Target: formylmethanofuran dehydrogenase subunit E domain-containing protein from Sutterellaceae

Target sequence: MAEKLPLPALAETVTVLDHGVPLALTLEACRLYHGEDSIGGLALGFRLLAWALPRLSAAPLERGEIAFATAFPGPGLTDAVEMVTRARSRGMLTVLNCAPAGAPEGVYGRMYFEVSARGQVLRVMLAQGAVSEAFVRTGRLVKAGSLELAVHVRWERLKRELAQAVIAADPEKLFVPVPETCAIERFP

Starting nanobody, numbered sequentially along the chain: QVKLEESGGGLVQAGGSLRLSCAASERLSSGEIMAWFRQAPGAEREFVAVILWSSGFTYYADSVKGRFTISRDNAKVTVYLQMNNLKREDTAVYFCAVFNEDSDVNRPSDFNYWGQGTQVTVSS

Modelled complex:
Amino acid sequence: MAEKLPLPALAETVTVLDHGVPLALTLEACRLYHGEDSIGGLALGFRLLAWALPRLSAAPLERGEIAFATAFPGPGLTDAVEMVTRARSRGMLTVLNCAPAGAPEGVYGRMYFEVSARGQVLRVMLAQGAVSEAFVRTGRLVKAGSLELAVHVRWERLKRELAQAVIAADPEKLFVPVPETCAIERFP
Amino acid sequence: QVKLEESGGGLVQAGGSLRLSCAASERLSSGEIMAWFRQAPGAEREFVAVILWSSGFTYYADSVKGRFTISRDNAKVTVYLQMNNLKREDTAVYFCAVFNEDSDVNRPSDFNYWGQGTQVTVSS
């Protein structure tokens, strides 16, 4: 009898303040909000914030002072951002039409992000190869409306594999800071 | 470990409707696939419909397309098969099954867990 294979446990938390009260948010909390459809992007968004927020401030930030912008507005990623920061519901989540040349192509756009608070902006892109070519190709077929069962089954597997890989990864190898001097290119 | 319990079968006149339910004993996750199969007397189990749990994508056998609808209720961890415009050829034991492997999901051998089945009988 085969056992169910859930995602690996992730003990990492993201701490923010909600009117001075510390909240230690988990990937599981984000997952309960989002559901199961875009679990890879959800894990990515959660881990991005866990990596980014301490780089903006050594002490926890108020939820209300965090803004987020991205050229990659995937449903899992943006749900993780909303769960942690409320940026979408506060009108502080922006979809960008620009990215640095090195930002990899993803299913929902260029994998480039800006996290800001207290007048500082952290510019970040994903490392090359953090998301497989197979994942991007298959996801684009699904987004384009494929009715092929095999495509959708493969997509479910690839989404689970991405989530597993993101949970296991060293965040220093996933997230690449983008210097202020790096050119940002507008999309045509 | 996943236990599946079907219900909702019974006797119905041709042209009528039935709704089958399949409740899972534990929460399903990304990559898990729920399907309905059926088996008429003396026949092999045949694929009816599938739903991919996390995305909600559905797929149907040609023989039931347009008449049957598979759906889910995440809160109850339950899958439904709404069967409309039933025909005598739909008479069978209907089985719920769960799978979480990467393969073509229209074969019974690709499913890890099965319910006990529920009888649907369509009279003329």

All structures and binding changes here are computed predictions, not measurements.

## Design 1

Problem: In the nanobody's CDR2, Phe57 rests against target Leu147, Leu149 and His152; in CDR3, Asn112 grazes target Ala2. Compared with the starting design, does Phe57→Trp/Asn112→Arg improve predicted binding?

Solution: No, it is on a par, and neither mutation is kept. Trp57 retains the same partners and hydrogen-bonds to His152, while Arg112 only brushes the target's N-terminus. Lost contacts from binder Val50 and Ser55 may offset the new bond.

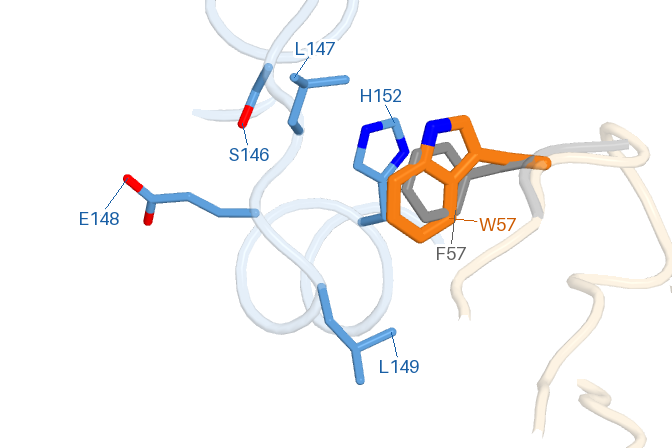
Phe57→Trp beside target Leu147, Leu149 and His152, with the old side chain gray, the new one orange and the target blue. These views use one predicted model apiece and draw its polar contacts as dashes; a bond that most other predictions lack is treated as absent in the text.

## Design 2

Problem: In CDR2, Ser54 touches target Glu36 and hydrogen-bonds to Glu156, while Tyr59 lies against target Leu149. Does Ser54→His/Tyr59→Trp leave predicted binding unchanged?

Solution: No, it goes down, and the starting design stays. The complex cannot be modelled reliably. Both replacements are bulkier and may crowd the interface, but their effects cannot be separated.

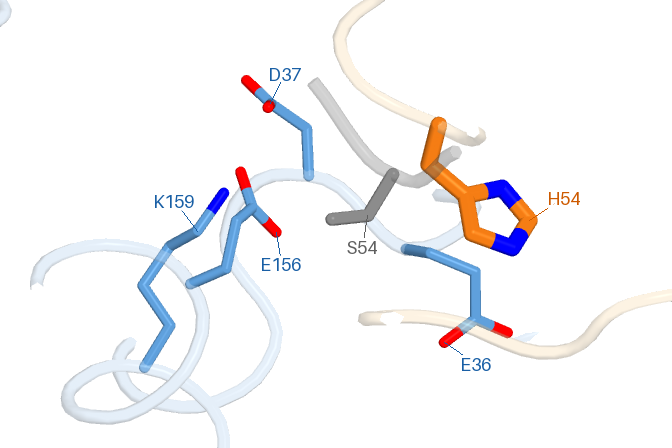
Ser54→His with target Glu36, Asp37, Glu156 and Lys159.

## Design 3

Problem: Asp102, in CDR3, has no lasting contact with the target. Briefly: Asp102→Glu and predicted binding?

Solution: Essentially no effect, so Asp102 stays. The longer glutamate reaches target Arg157 but forms no salt bridge, which may be why it adds little.

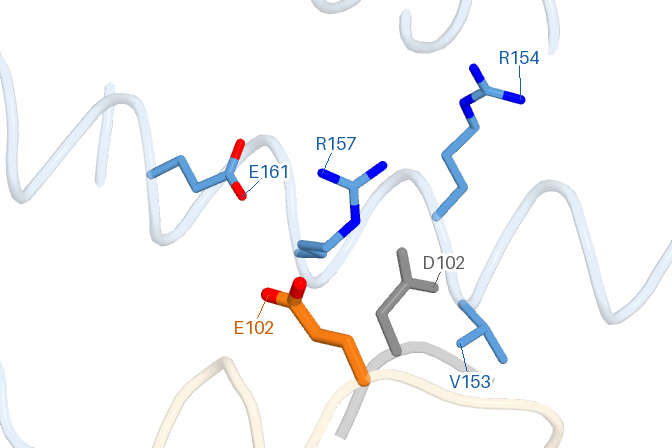
Asp102→Glu with target Val153, Arg154 and Arg157.

## Design 4

Problem: Ser55, in CDR2, hydrogen-bonds to target Glu156. Is Ser55→Gln predicted to bind better than the starting design?

Solution: No, predicted binding declines sharply, and the mutation is dropped. No dependable binding arrangement emerges. Glutamine can also form hydrogen bonds, so its extra length may be the difficulty.

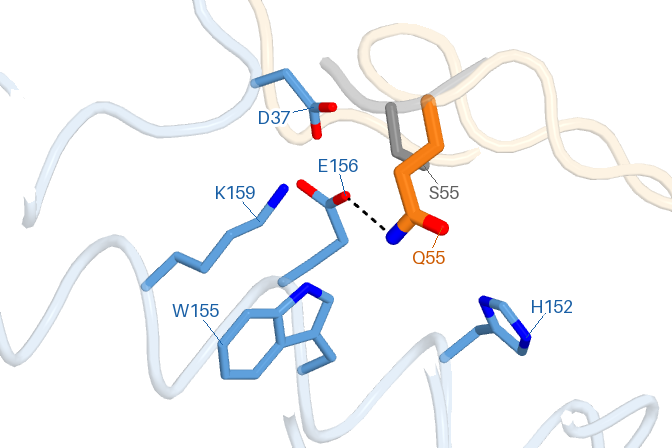
Ser55→Gln with target Asp37, His152, Glu156 and Lys159.

## Design 5

Problem: Glu32, in CDR1, leans on target Lys4, while Asn106, in CDR3, makes no consistent contact. Does Glu32→Arg/Asn106→Leu leave predicted binding unchanged?

Solution: No, it goes up, making this the best design so far, and both mutations carry forward. Leu106 settles against target Leu149 and Val153, whereas Arg32 only skims Lys4. Binder Val50 loses Leu149, and Ser55 loses its hydrogen bond. Covering the helix's hydrophobic face with leucine is a plausible source of the gain, though neither mutation is tested alone.

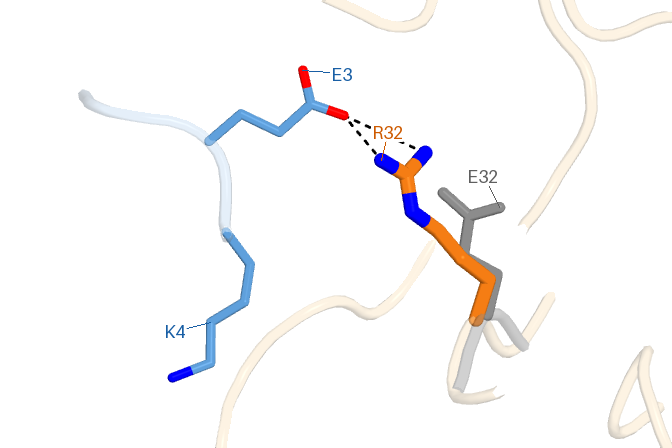
Glu32→Arg with target Glu3 and Lys4.

## Design 6

Problem: Ser55 now lightly touches target Asp37, Glu156 and Lys159. Briefly: Ser55→Asn and predicted binding?

Solution: No appreciable effect, so serine remains. Asn55 brushes the same residues plus His152, and binder Arg27 loses its salt bridge to target Glu28. Asparagine is shorter than glutamine and apparently still fits.

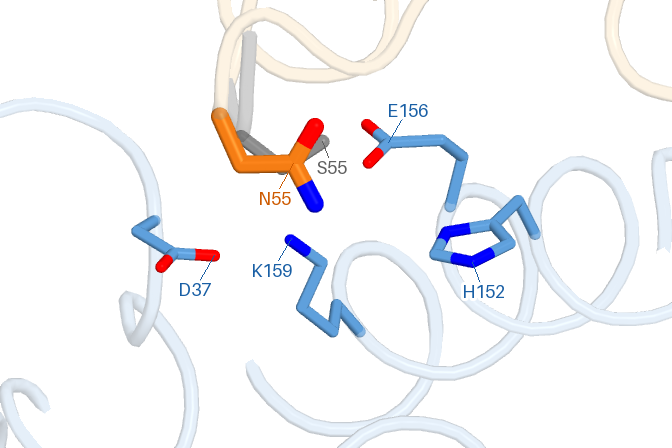
Ser55→Asn with target Asp37, His152, Glu156 and Lys159.

## Design 7

Problem: Ser55 sits loosely by target Asp37, Glu156 and Lys159, and Tyr59 meets target Leu149. Against the best design so far, does Ser55→Thr/Tyr59→Met improve predicted binding?

Solution: No, it falls steeply, and both mutations are discarded. The nanobody's placement becomes uncertain. Threonine's branch near the backbone, the loss of tyrosine's ring, or both could be responsible.

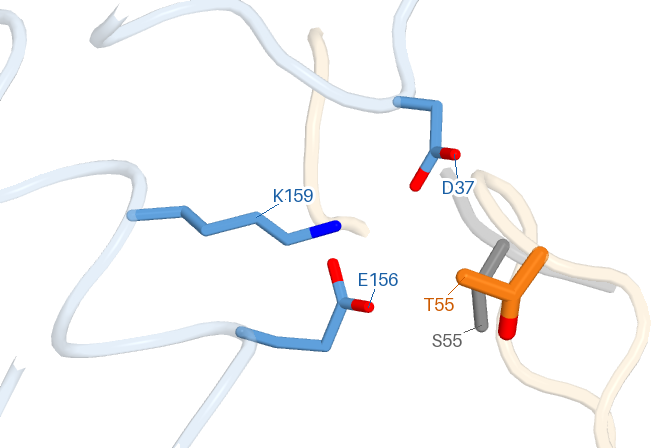
Ser55→Thr with target Asp37, Glu156 and Lys159.

## Design 8

Problem: Asn100, in CDR3, does not consistently touch the target. Does Asn100→Ala leave predicted binding unchanged?

Solution: Yes, about unchanged, and it is not adopted. Alanine finds no partner either. In CDR1, Arg27 loses its salt bridge to target Glu28 and Ser30 its backbone hydrogen bond to target Glu36, suggesting that these links are dispensable.

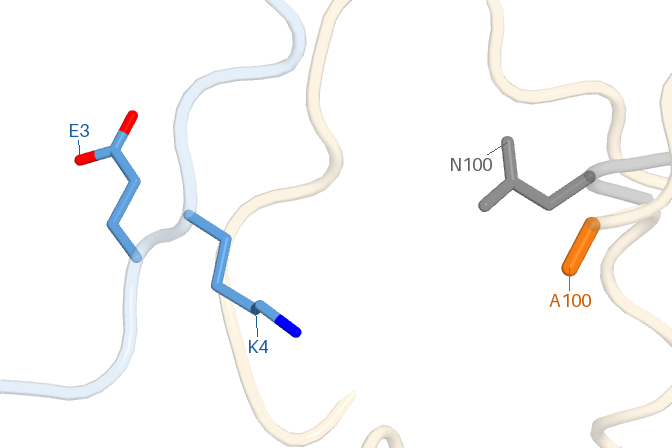
Asn100→Ala with target Glu3 and Lys4.

## Design 9

Problem: Tyr113, in CDR3, now just grazes target Glu3. Briefly: Tyr113→Phe and predicted binding?

Solution: No real effect, so tyrosine stays. Phe113 sits more closely against Glu3, while binder Ser30 loses contact with target Glu36 and Ile39. The tyrosine hydroxyl seems to contribute little in this design.

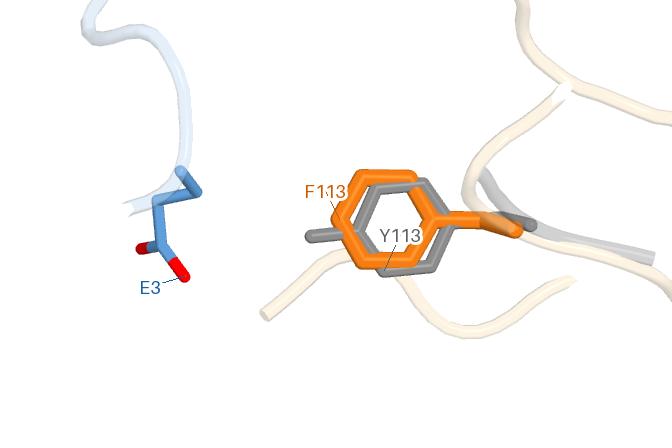
Tyr113→Phe with target Glu3.

## Design 10

Problem: Glu101, in CDR3, has no stable partner on the target. Is Glu101→Asn predicted to bind better than the best design so far?

Solution: Yes, predicted binding improves, and Asn101 carries forward. It has no stable partner either, but binder Asp102 gains a backbone hydrogen bond to target Arg157, and Val50 returns to target Leu149. The CDR1 links to target Glu28 and Glu36 disappear. The benefit looks indirect: removing a charge from this acidic loop may help it settle against the helix.

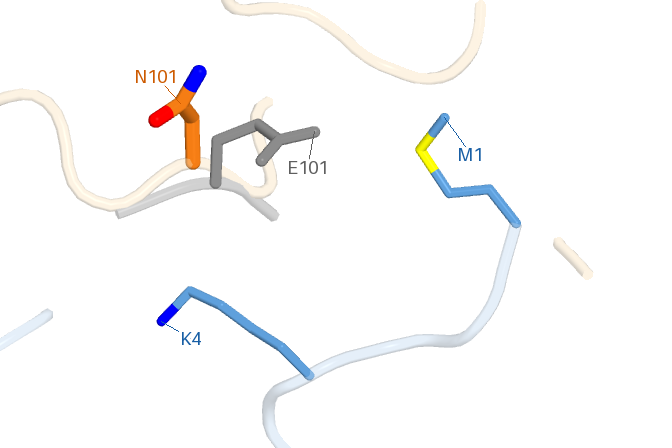
Glu101→Asn with target Met1 and Lys4.

## Design 11

Problem: Leu52, in CDR2, presses against target His152 and Glu156. Does Leu52→Met leave predicted binding unchanged?

Solution: No, it goes up, and this becomes the best design so far. Met52 holds those contacts and also reaches Val153, while binder Ile33 gains contact with Glu156. Binder Val50 and Phe57 lose Leu149, and Asp102 loses its bond to Arg157. Methionine's flexible, unbranched chain probably follows the helix surface more closely.

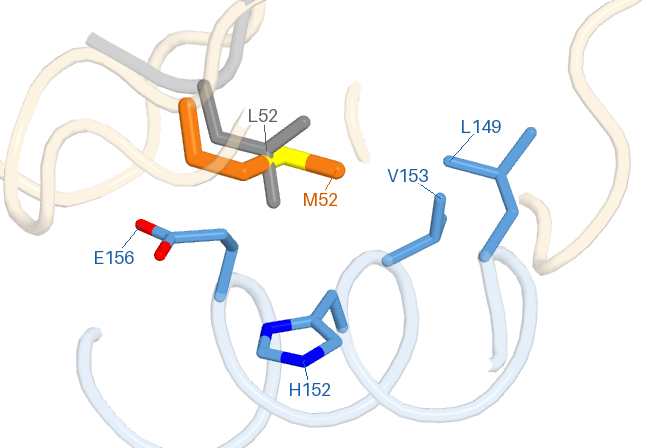
Leu52→Met with target Leu149, His152, Val153 and Glu156.

## Design 12

Problem: In CDR3, Asp102 now forms a salt bridge with target Arg160, and Ser103 skims target Val153. Briefly: Asp102→Glu/Ser103→Glu and predicted binding?

Solution: The pair impairs it and is dropped. Glu102 gives up the salt bridge and lies against target Lys4, while Glu103 still only skims Val153. Glu102 was neutral earlier, when there was no bridge to lose. Breaking that bridge may be the cost, as may placing a charge near hydrophobic Val153.

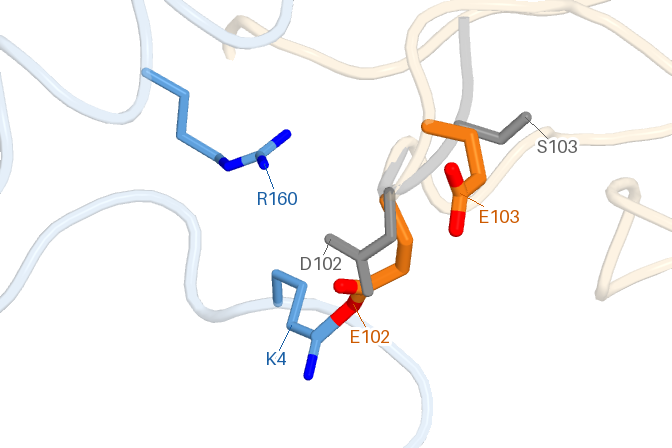
Asp102→Glu/Ser103→Glu with target Lys4 and Arg160.

## Design 13

Problem: Leu28, in CDR1, makes no persistent target contact. Compared with the best design so far, does Leu28→Phe improve predicted binding?

Solution: No, it is on a par, and leucine remains. The ring also fails to engage the target, so its extra hydrophobic surface likely goes unused. Binder Asp102 picks up a contact with target Lys4, without evident benefit.

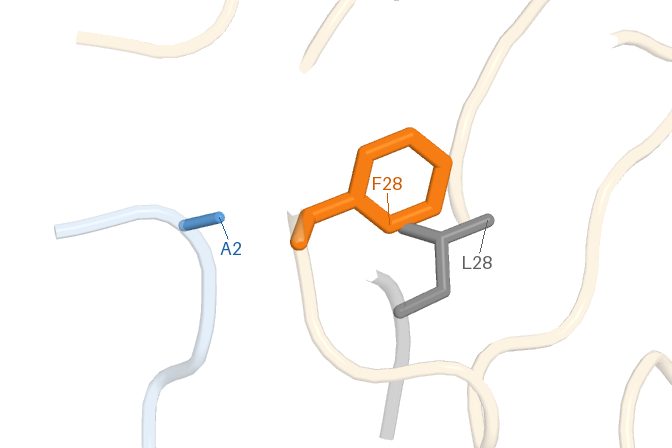
Leu28→Phe with target Ala2.

## Design 14

Problem: Ser30, in CDR1, brushes target Glu36 and Ile39, while Leu106 covers target Leu149 and Val153. Does Ser30→Asp/Leu106→Lys leave predicted binding unchanged?

Solution: No, it goes down, and neither is kept. Asp30 gains a backbone hydrogen bond with target Arg160 but sits near the like charges of Glu3 and Glu36. Lys106 touches only Leu149. Binder Phe57 and Val105 gain hydrophobic contacts, yet Met52 loses Val153 and Asp104 loses its salt bridge to target Arg154. Repulsion and a charge on the hydrophobic patch could each contribute.

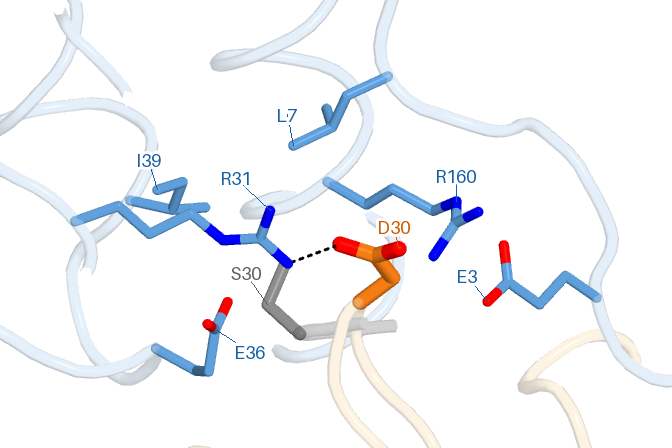
Ser30→Asp with target Glu3, Glu36, Ile39 and Arg160.

## Design 15

Problem: Phe57 lies against target Leu147 and His152, and Tyr59 against target Leu149. Briefly: Phe57→Leu/Tyr59→Lys and predicted binding?

Solution: The pair impairs it greatly and is discarded. No trustworthy model of the complex results. Removing both rings probably weakens the cover over this largely hydrophobic surface, though neither mutation can be singled out.

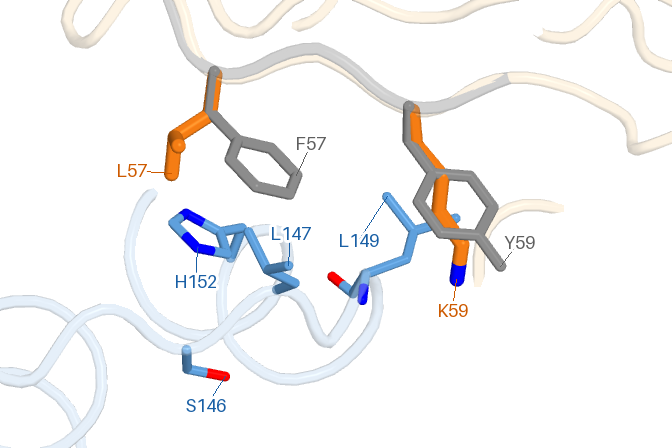
Phe57→Leu/Tyr59→Lys, overlaid on the earlier design's pose, with target Ser146, Leu147, Leu149 and His152.

## What the predictions favor

The best overall is Design 11, carrying Glu32→Arg/Leu52→Met/Glu101→Asn/Asn106→Leu. Its predicted binding is far better than the start's, with moderate confidence in the modelled interface.

Final sequence: QVKLEESGGGLVQAGGSLRLSCAASERLSSGRIMAWFRQAPGAEREFVAVIMWSSGFTYYADSVKGRFTISRDNAKVTVYLQMNNLKREDTAVYFCAVFNNDSDVLRPSDFNYWGQGTQVTVSS

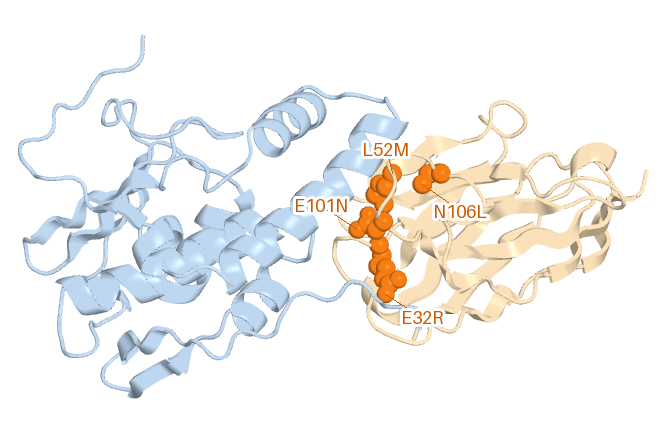
The whole final complex, with the target pale blue, the nanobody pale orange and side chains that differ from the start as orange spheres.

The predictions favor hydrophobic cover over target Leu147, Leu149, His152 and Val153. The binder supplies it with flexible Met52, aliphatic Ile33 and Leu106, and aromatic Phe57, Tyr59 and Phe99.

Around that patch, they favor short polar side chains. Binder Ser54 hydrogen-bonds to target Glu156 and Lys159, and position 55 accepts serine or asparagine. In CDR3, neutral asparagine is preferred to glutamate at 101, while Asp102 pairs with target Arg160 and Asp104 with target Arg154 and Arg157.

The models argue against glutamine at binder position 55. More tentatively, because these mutations came in pairs, they discourage replacing Tyr59, enlarging Ser54, adding acid at 30 or 103, and putting a charge at 106. The substitutions tried at 28, 100 and 113 make little predicted difference.